# Reshaping an antibody against an integron cassette protein

The antibody Fv covered a surface of β-strands on a bacterial integron gene cassette protein, where aromatic and aliphatic side chains lay among histidines and basic residues. All structures and binding outcomes here were predicted by computation, and none was measured.

Target: MITKIKAPVSVISVYDHKKRVFRPSAVIWEGRRYKIVKLGYHHAFRTGKTFFHVFSAASETVYFKLVLNTDNLSWEVEEISDGQAD

Starting design: VH: QVQLQESGPGLVKPSETLSLTCTVSGGSISTSGVLWGWIRQPPGKGLEWIGSILSSGFTNYNPSLKSRVTISVDTSKNQFSLKMNSMTAADTAVYYCARSLGYDGLTYVDLGYVSFAYWGQGTLVTVSS VL: QSALTQPPSVSGAPGQRVAISCTGSSANIGAGSSVHWYQQLPRTAPKLLIYGNDERPSGVPDRFSGSQSGTSASLVITGLQPEDEADYFCQSFDGGIEAAVFGTGTKVTVL

This is the structural model for those sequences.
């Protein structure tokens, strides 16, 4: 079941300079830490002058749609699912 | 090389559900870094993307169709499928399955760069009473 | 809505140059999404012709070239040949609606 929300979220991210890859590594949501074990999609979009990066990622139990605002480097969770990616 | 083949009914009654399967040969549906998609083309008209899936189960759907579309993968059969509910005459089209160009590695698929390099032959689906 | 705009048709004589425009928006091409091009011969599946704005897959002749600037892209066919008579579609990704989007299509006629 996918729940659409728009809420601030803590994300631990990794930048691998050799592969030039930036990715979420863990999500802290409602006091719990979820290690990301599956990576799905990435895309970017723009609203005005601000670029946003969207990541679809999953822990063993929870799927997240995460949005990074590049102006202030803040993260929001846009979708949460309590199963395999939808 | 990788080949794709659509299969399913060519005739569907209004309000019924379309089910199509794409069989992949010459490659694995579990290939990392590729996207599996469904695209349709009404007769004499342009292409419309329906949705896509990774072998890991991540989906992405056309927002205009999302409420009635499900795409799934069956890795044991080397297949992926399309289910579309509540069919109408406007859904009459040639339905294609497709695979993206491959991106090796442990990273996500970047949707901003996805192109569809491999296509099935297409199957005409007519919605008629 | 979420389609890229192309001219309905273009034509040229054998040996000539034709160009096909693909007009998008700040939500797709203008946000840095790549543009891809497909050739569709009558009653056949689309064939990937150009990807990543300007890259040719193996087997595509160098008389086909692509470019992108701002919110638009262009496919150029030089040395036009009778077998180039087909429909051509551009495609990109719209991050605002999270969808792959195709162009309206262009019929190329060889005179």
């Amino acid at each position: 079941m996918i729940t659409k929300i728009k809420a601030p979220v803590s994300v631990i991210s990794v930048y691998d300079h050799k592969k030039r890859v930036f990715r979420p590594s863990a999500v802290i949501w409602e006091g719990r830490r979820y290690k990301i074990v599956k990576l799905g999609y990435h895309h970017a979009f723009r609203t005005g002058k601000t670029f946003f990066h969207v990541f679809s990622a999953a822990s063993e139990t929870v799927y997240f749609k995460l949005v990074l605002n590049t102006d202030n480097l803040s993260w929001e969770v846009e979708e949460i699912s309590d199963g395999q990616a939808d | 090389q990788v080949q794709l083949q659509e299969s399913g009914p060519g005739l569907v009654k209004p309000s019924e559900t379309l089910s199509l399967t794409c069989t992949v040969s010459g490659g694995s549906i579990s290939t990392s870094g590729v996207l599996w998609g469904w695209i349709r083309q009404p007769p004499g008209k342009g292409l419309e993307w329906i949705g896509s899936i990774l072998s890991s189960g991540f989906t992405n759907y056309n927002p205009s169709l999302k409420s009635r579309v499900t795409i799934s993968v069956d890795t044991s059969k080397n297949q992926f499928s399309l289910k579309m509910n509540s069919m109408t005459a406007a859904d009459t089209a040639v339905y294609y399955c497709a695979r993206s160009l491959g991106y090796d590695g442990l990273t996500y698929v970047d949707l901003g760069y996805v192109s569809f390099a491999y296509w099935g032959q297409g199957t005409l689906v007519t919605v008629s009473s | 809505q979420s389609a890229l705009t192309q001219p309905p048709s273009v034509s040229g004589a054998p040996g000539q140059r034709v160009a096909i425009s693909c007009t998008g928006s700040s939500a797709n091409i203008g946000a840095g999404s790549s543009v891809h091009w497909y050739q569709q011969l009558p009653r056949t599946a689309p064939k990937l012709l150009i990807y990543g704005n300007d890259e040719r897959p193996s087997g595509v002749p160098d008389r086909f070239s692509g470019s992108q600037s701002g919110t638009s892209a262009s496919l150029v066919i030089t040395g036009l040949q009778p077998e180039d008579e087909a429909d051509y579609f551009c495609q990109s990704f719209d991050g605002g609606i999270e969808a792959a989007v195709f162009g309206t299509g262009t019929k190329v006629t060889v005179l």

Numbering runs sequentially along each chain. Antibody residues are marked heavy-chain or light-chain, and all others belong to the target.

At the start, CDR-H3 formed backbone hydrogen bonds with G40 and H42, CDR-H2 lay over K38 to Y41, and the light chain reached H43, R46 and K65.

## Round 1

Heavy-chain S52R, T59D and L106E together were expected to reduce affinity greatly. The original CDR-H2 serine and threonine had only grazed Y41, and the CDR-H3 leucine had no steady contact. The variant could not be placed confidently, perhaps because the new charges disturbed the loops.

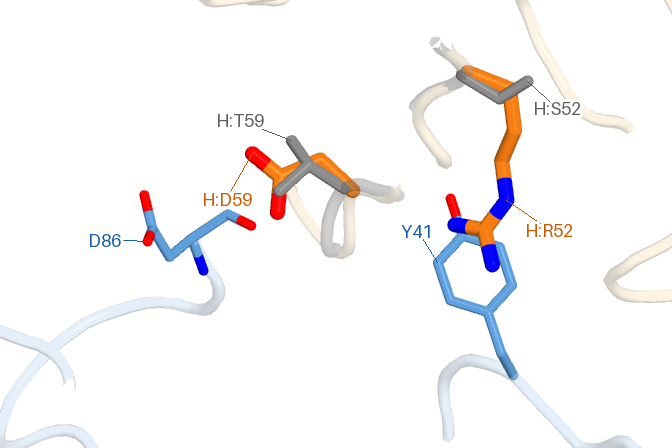
Heavy-chain T59D and S52R overlaid on the earlier pose near Y41 and D86, with old side chains gray, new ones orange and target residues blue. These views use one predicted model apiece and draw its polar contacts as dashes; the discussion ignores those that don't recur across predictions.

## Round 2

Light-chain G30V and E98Y were expected to reduce affinity. Valine in CDR-L1 lost glycine's backbone hydrogen bond to R46. Tyrosine in CDR-L3 still rested against H43 but gave up glutamate's hydrogen bond to it and the salt bridge with K65. These losses apparently outweighed relief from the like charge of E78 and a new salt bridge between heavy-chain K66 and D86.

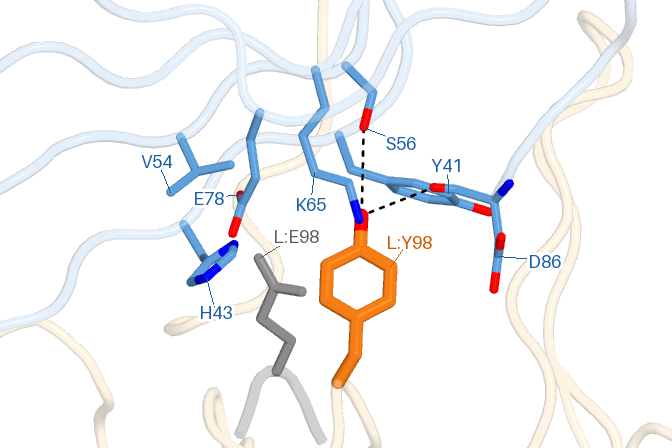
Light-chain E98Y with H43, K65 and E78.

## Round 3

With heavy-chain N60D and L111N, affinity was expected to fall sharply. Both original residues had packed against Y41, and the CDR-H3 leucine also against H43. No reliable pose emerged; greater polarity may have suited these rings poorly.

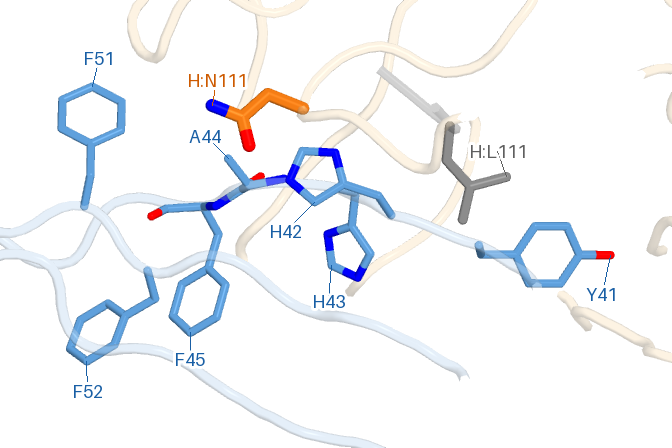
Heavy-chain L111N overlaid on the earlier pose beside Y41, H42 and H43.

## Round 4

Heavy-chain S56P, T107P and D110E were expected to enhance affinity greatly, and became the running best. In CDR-H3, proline settled against V21 and L39, which threonine had only brushed, while the longer glutamate kept the hydrogen bond to H42 and added packing. The CDR-H2 proline traded faint contact with K38 and Q84 for faint contact with Y63.

Nearby, heavy-chain S55 gained a hydrogen bond to K38, while heavy-chain Y108 lost one to the F22 backbone. Better nonpolar contact and stiffer loops could both have contributed.

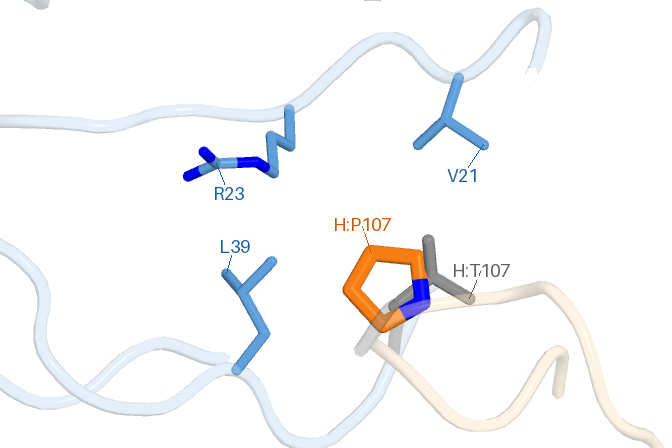
Heavy-chain T107P with V21, R23 and L39.

## Round 5

Heavy-chain F58V with light-chain F93M was expected to reduce affinity severely. The CDR-H2 phenylalanine had spanned K38 to Y41, S56 to A58 and Y63, and the CDR-L3 one had leaned on H43. The pose became uncertain, plausibly because neither replacement offered a broad, flat face.

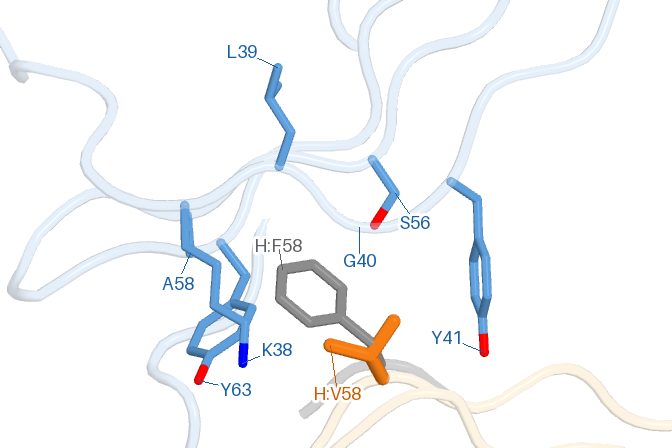
Heavy-chain F58V overlaid on the earlier pose among K38, L39, G40, Y41, S56 and Y63.

## Round 6

Heavy-chain G33N and P107F, with light-chain A31F, were expected to reduce affinity. The heavy-chain phenylalanine added K19 and R23 to proline's contacts, and the light-chain one packed against R46 and F51, where alanine had skimmed F51. Heavy-chain position 33 stayed out of steady contact, and heavy-chain Y108 shifted from F55 to V21. The mostly richer contacts did not explain the decline.

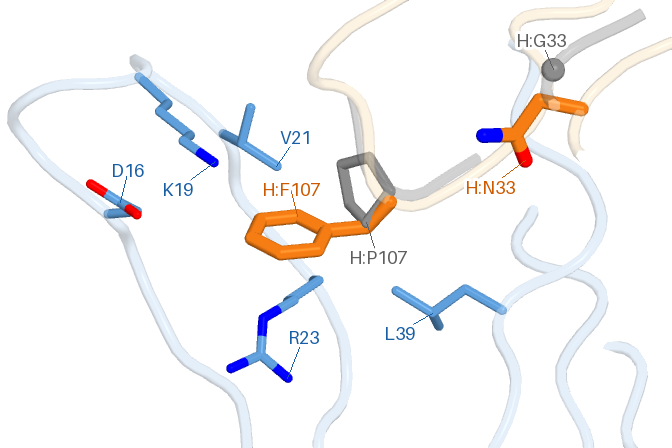
Heavy-chain P107F and G33N with K19, V21, R23 and L39.

## Round 7

Heavy-chain G112R and Y113E were expected to enhance affinity and were carried forward. Neither CDR-H3 position had held a steady contact. Arginine now lay against H43 and A44, probably extending the loop's hold along the strand, while glutamate remained unengaged.

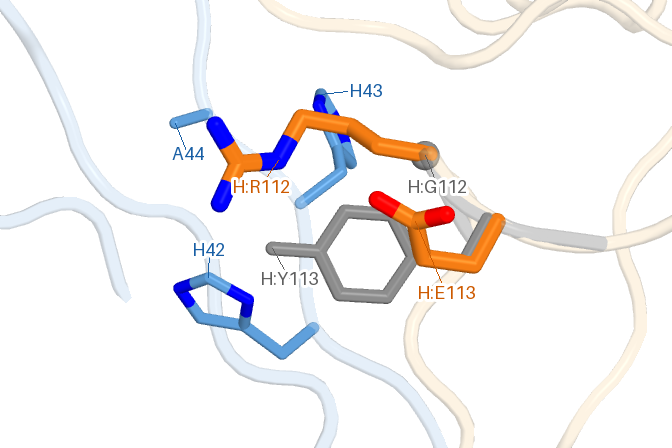
Heavy-chain G112R and Y113E beside H42, H43 and A44.

## Round 8

Heavy-chain P107T, Y108W and E110P were expected to reduce affinity drastically. Proline had covered V21 and L39, tyrosine had nestled among L39, Y41, H42 and F55, and glutamate had hydrogen-bonded to H42. No dependable pose remained. Tryptophan may have been too bulky, or the new proline may have distorted the backbone pairing with the strand.

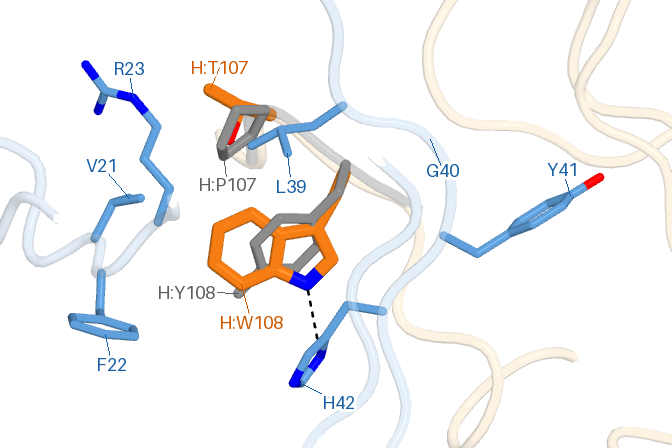
Heavy-chain Y108W and P107T with V21, F22, L39, Y41 and H42.

## Round 9

A large reduction in affinity was expected from heavy-chain P107Y and L111A. Tyrosine left L39 but spread over D16, K19, V21 and R23, hydrogen-bonding to D16. Alanine preserved the backbone bond to H42 but lost leucine's packing on Y41 and H43. Heavy-chain Y108 also left Y41, while heavy-chain L35 and L54 engaged it. The new contacts apparently could not make up for those lost along the central strand.

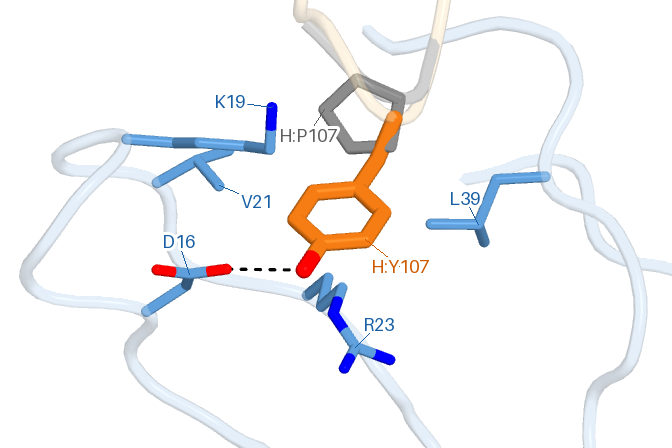
Heavy-chain P107Y with D16, K19, V21, R23 and L39.

## Round 10

Heavy-chain Y103D with light-chain G30E and A31D was expected to enhance affinity, giving a new running best. Where alanine had skimmed F51, the CDR-L1 aspartate packed against R46 and F51 and formed a salt bridge with R46. This charge pairing was the likeliest contributor, since light-chain position 30 still only grazed R46 and heavy-chain position 103 made no steady contact.

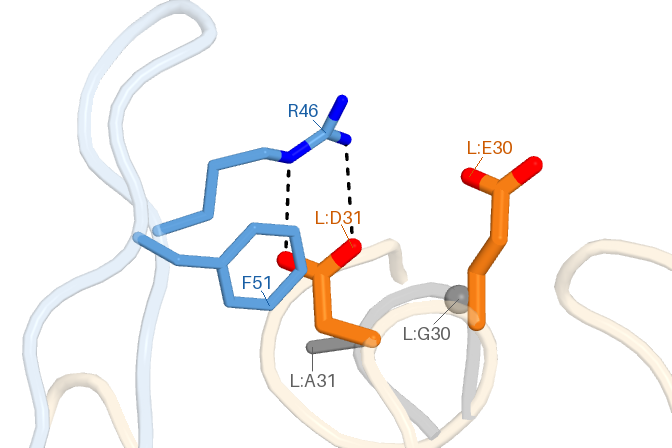
Light-chain A31D and G30E beside R46 and F51.

## Round 11

Heavy-chain E110D and R112M, with light-chain P57H, were expected to reduce affinity. Aspartate retained the hydrogen bond to H42 but lost the packing, suggesting that glutamate's extra length mattered. Methionine kept arginine's contacts with H43 and A44, the CDR-L2 position remained unengaged, and heavy-chain P107 picked up R23.

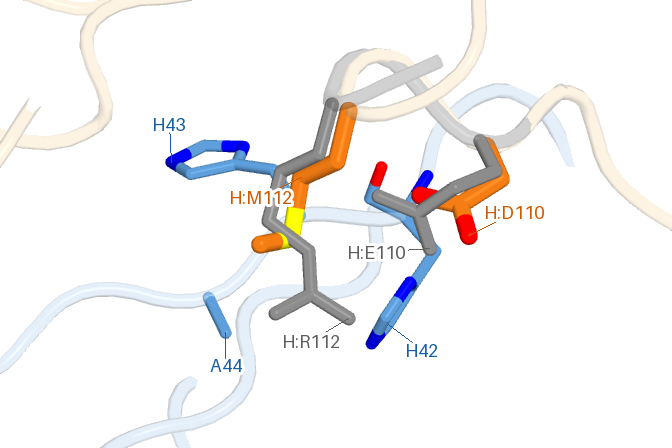
Heavy-chain R112M and E110D with H42, H43 and A44.

## Round 12

Heavy-chain F58Y and L111A, plus light-chain D31G, were expected to reduce affinity greatly. Tyrosine lost phenylalanine's contacts with L39 and A57, perhaps shifting to accommodate its hydroxyl. Alanine again shed the packing on Y41 and H43, and glycine gave up the R46 salt bridge and barely reached F51. Any of these losses could have contributed.

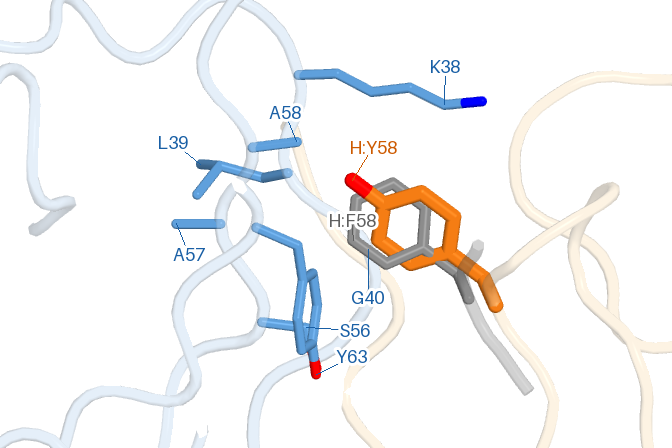
Heavy-chain F58Y among K38, L39, G40, S56, A57 and Y63.

## Round 13

For heavy-chain F58L and R112Y, the expected reduction in affinity was large. Leucine only brushed K38, G40, S56 and Y63, suggesting that it could not fill the ring's place despite being hydrophobic. Tyrosine kept arginine's contact with A44 and hydrogen-bonded to its backbone, but let go of H43.

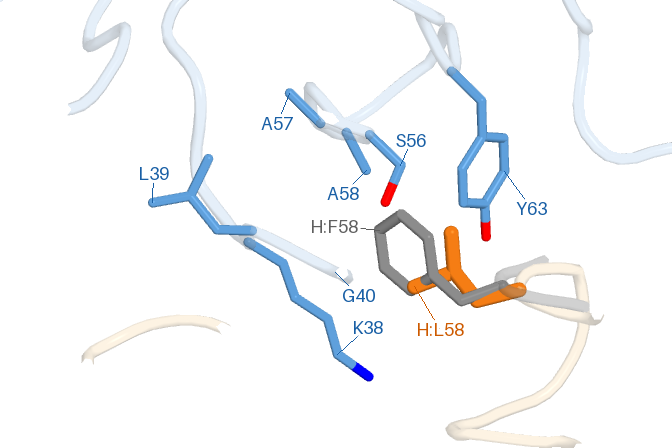
Heavy-chain F58L among K38, L39, G40, S56, A57 and Y63.

## Round 14

Heavy-chain L54A and T59S, with light-chain F93T, were expected to reduce affinity sharply. The original leucine had covered G40, threonine had grazed Y41, and phenylalanine had rested on H43. Every replacement was smaller, and the lost nonpolar surface may explain why no convincing pose appeared.

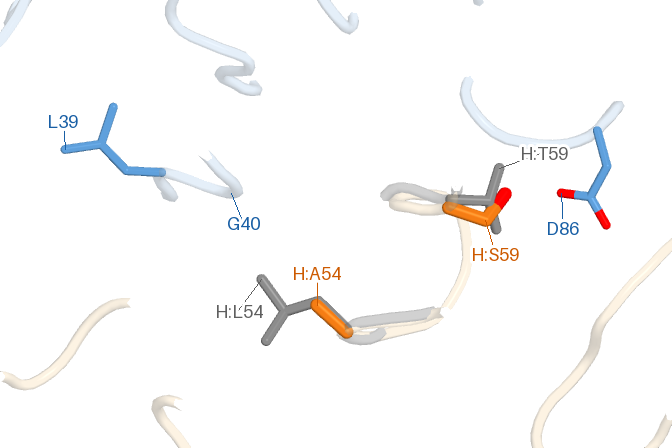
Heavy-chain L54A and T59S overlaid on the earlier pose near L39, G40 and D86.

## Round 15

Heavy-chain R112H and light-chain D31N were expected to reduce affinity. Histidine preserved packing on H43 and A44 and added a hydrogen bond to the A44 backbone. Asparagine stayed against F51 but lost R46 and the salt bridge. Because it resembles aspartate in shape, the missing charge was a plausible cause.

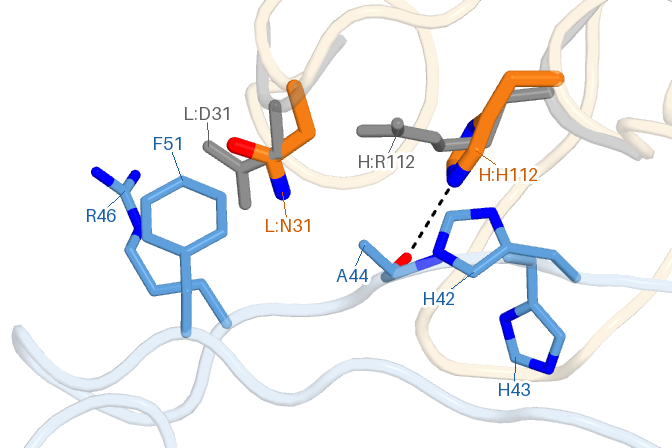
Heavy-chain R112H and light-chain D31N with H43, A44, R46 and F51.

## Round 16

Heavy-chain Y61L, with light-chain D31G and F93N, was expected to reduce affinity heavily. The CDR-H2 tyrosine had made no steady contact, but the light-chain replacements removed the carboxylate paired with R46 and the ring against H43. Those losses may have been why the pose could not be resolved.

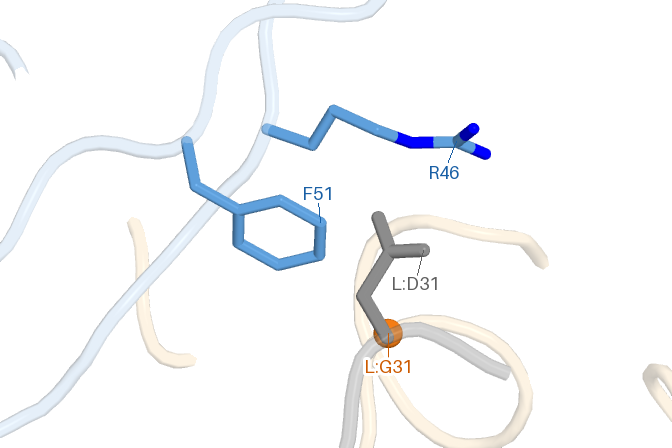
Light-chain D31G overlaid on the earlier pose beside R46 and F51.

## Round 17

Heavy-chain E110N and light-chain E98V were expected to reduce affinity greatly. Asparagine lost glutamate's hydrogen bond and packing with H42, keeping only a glancing contact. Valine still packed against H43 but could form neither the hydrogen bond to it nor the K65 salt bridge. Nonpolar contact seemed a poor substitute for these acidic side chains.

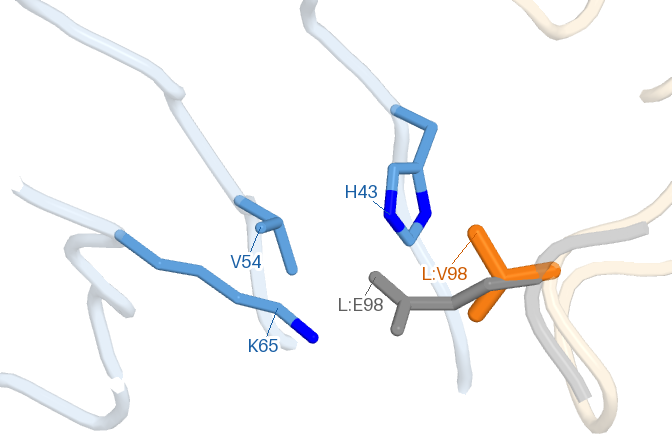
Light-chain E98V with H43, V54 and K65.

## The best design

The round 10 design was best overall, with a confidently modelled interface and predicted affinity far above the start. It carried heavy-chain S56P, Y103D, T107P, D110E, G112R and Y113E, and light-chain G30E and A31D.

Final design: VH: QVQLQESGPGLVKPSETLSLTCTVSGGSISTSGVLWGWIRQPPGKGLEWIGSILSPGFTNYNPSLKSRVTISVDTSKNQFSLKMNSMTAADTAVYYCARSLGDDGLPYVELREVSFAYWGQGTLVTVSS VL: QSALTQPPSVSGAPGQRVAISCTGSSANIEDGSSVHWYQQLPRTAPKLLIYGNDERPSGVPDRFSGSQSGTSASLVITGLQPEDEADYFCQSFDGGIEAAVFGTGTKVTVL

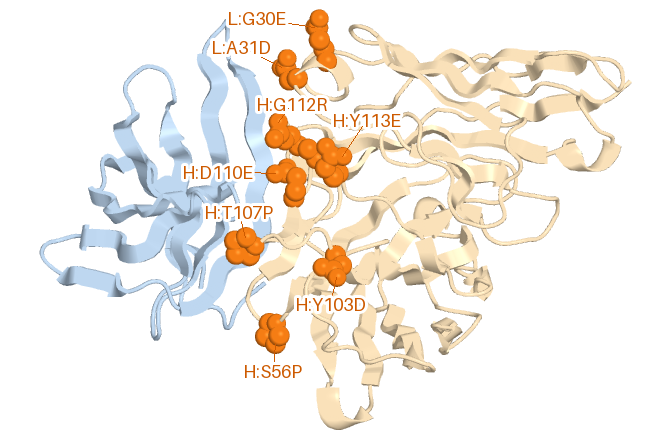
The final complex, with the target pale blue, the antibody pale orange and side chains changed from the start as orange spheres.

## What the target wanted

Replacements always came in groups, so preferences at single positions were inferred. The predictions favored a CDR-H3 paired to the backbone of G40 and H42 through heavy-chain V109 and L111. Around that pairing they favored compact heavy-chain P107 on V21 and L39, aromatic heavy-chain Y108 by F55, the full leucine of heavy-chain L111 on Y41 and H43, and long heavy-chain R112 along H43 and A44.

The predictions also favored phenylalanine at heavy-chain position 58, across K38 to G40, with heavy-chain L54 beside it, and at light-chain position 93, against H43. Acidic side chains suited the histidines and basic residues: heavy-chain E110 at H42, light-chain D31 at R46, and light-chain E98 at H43 and K65.

Predicted affinity fell in designs that neutralized these acids, shrank the central hydrophobic residues, put a large aromatic at heavy-chain position 107, or added charges to CDR-H2 near Y41.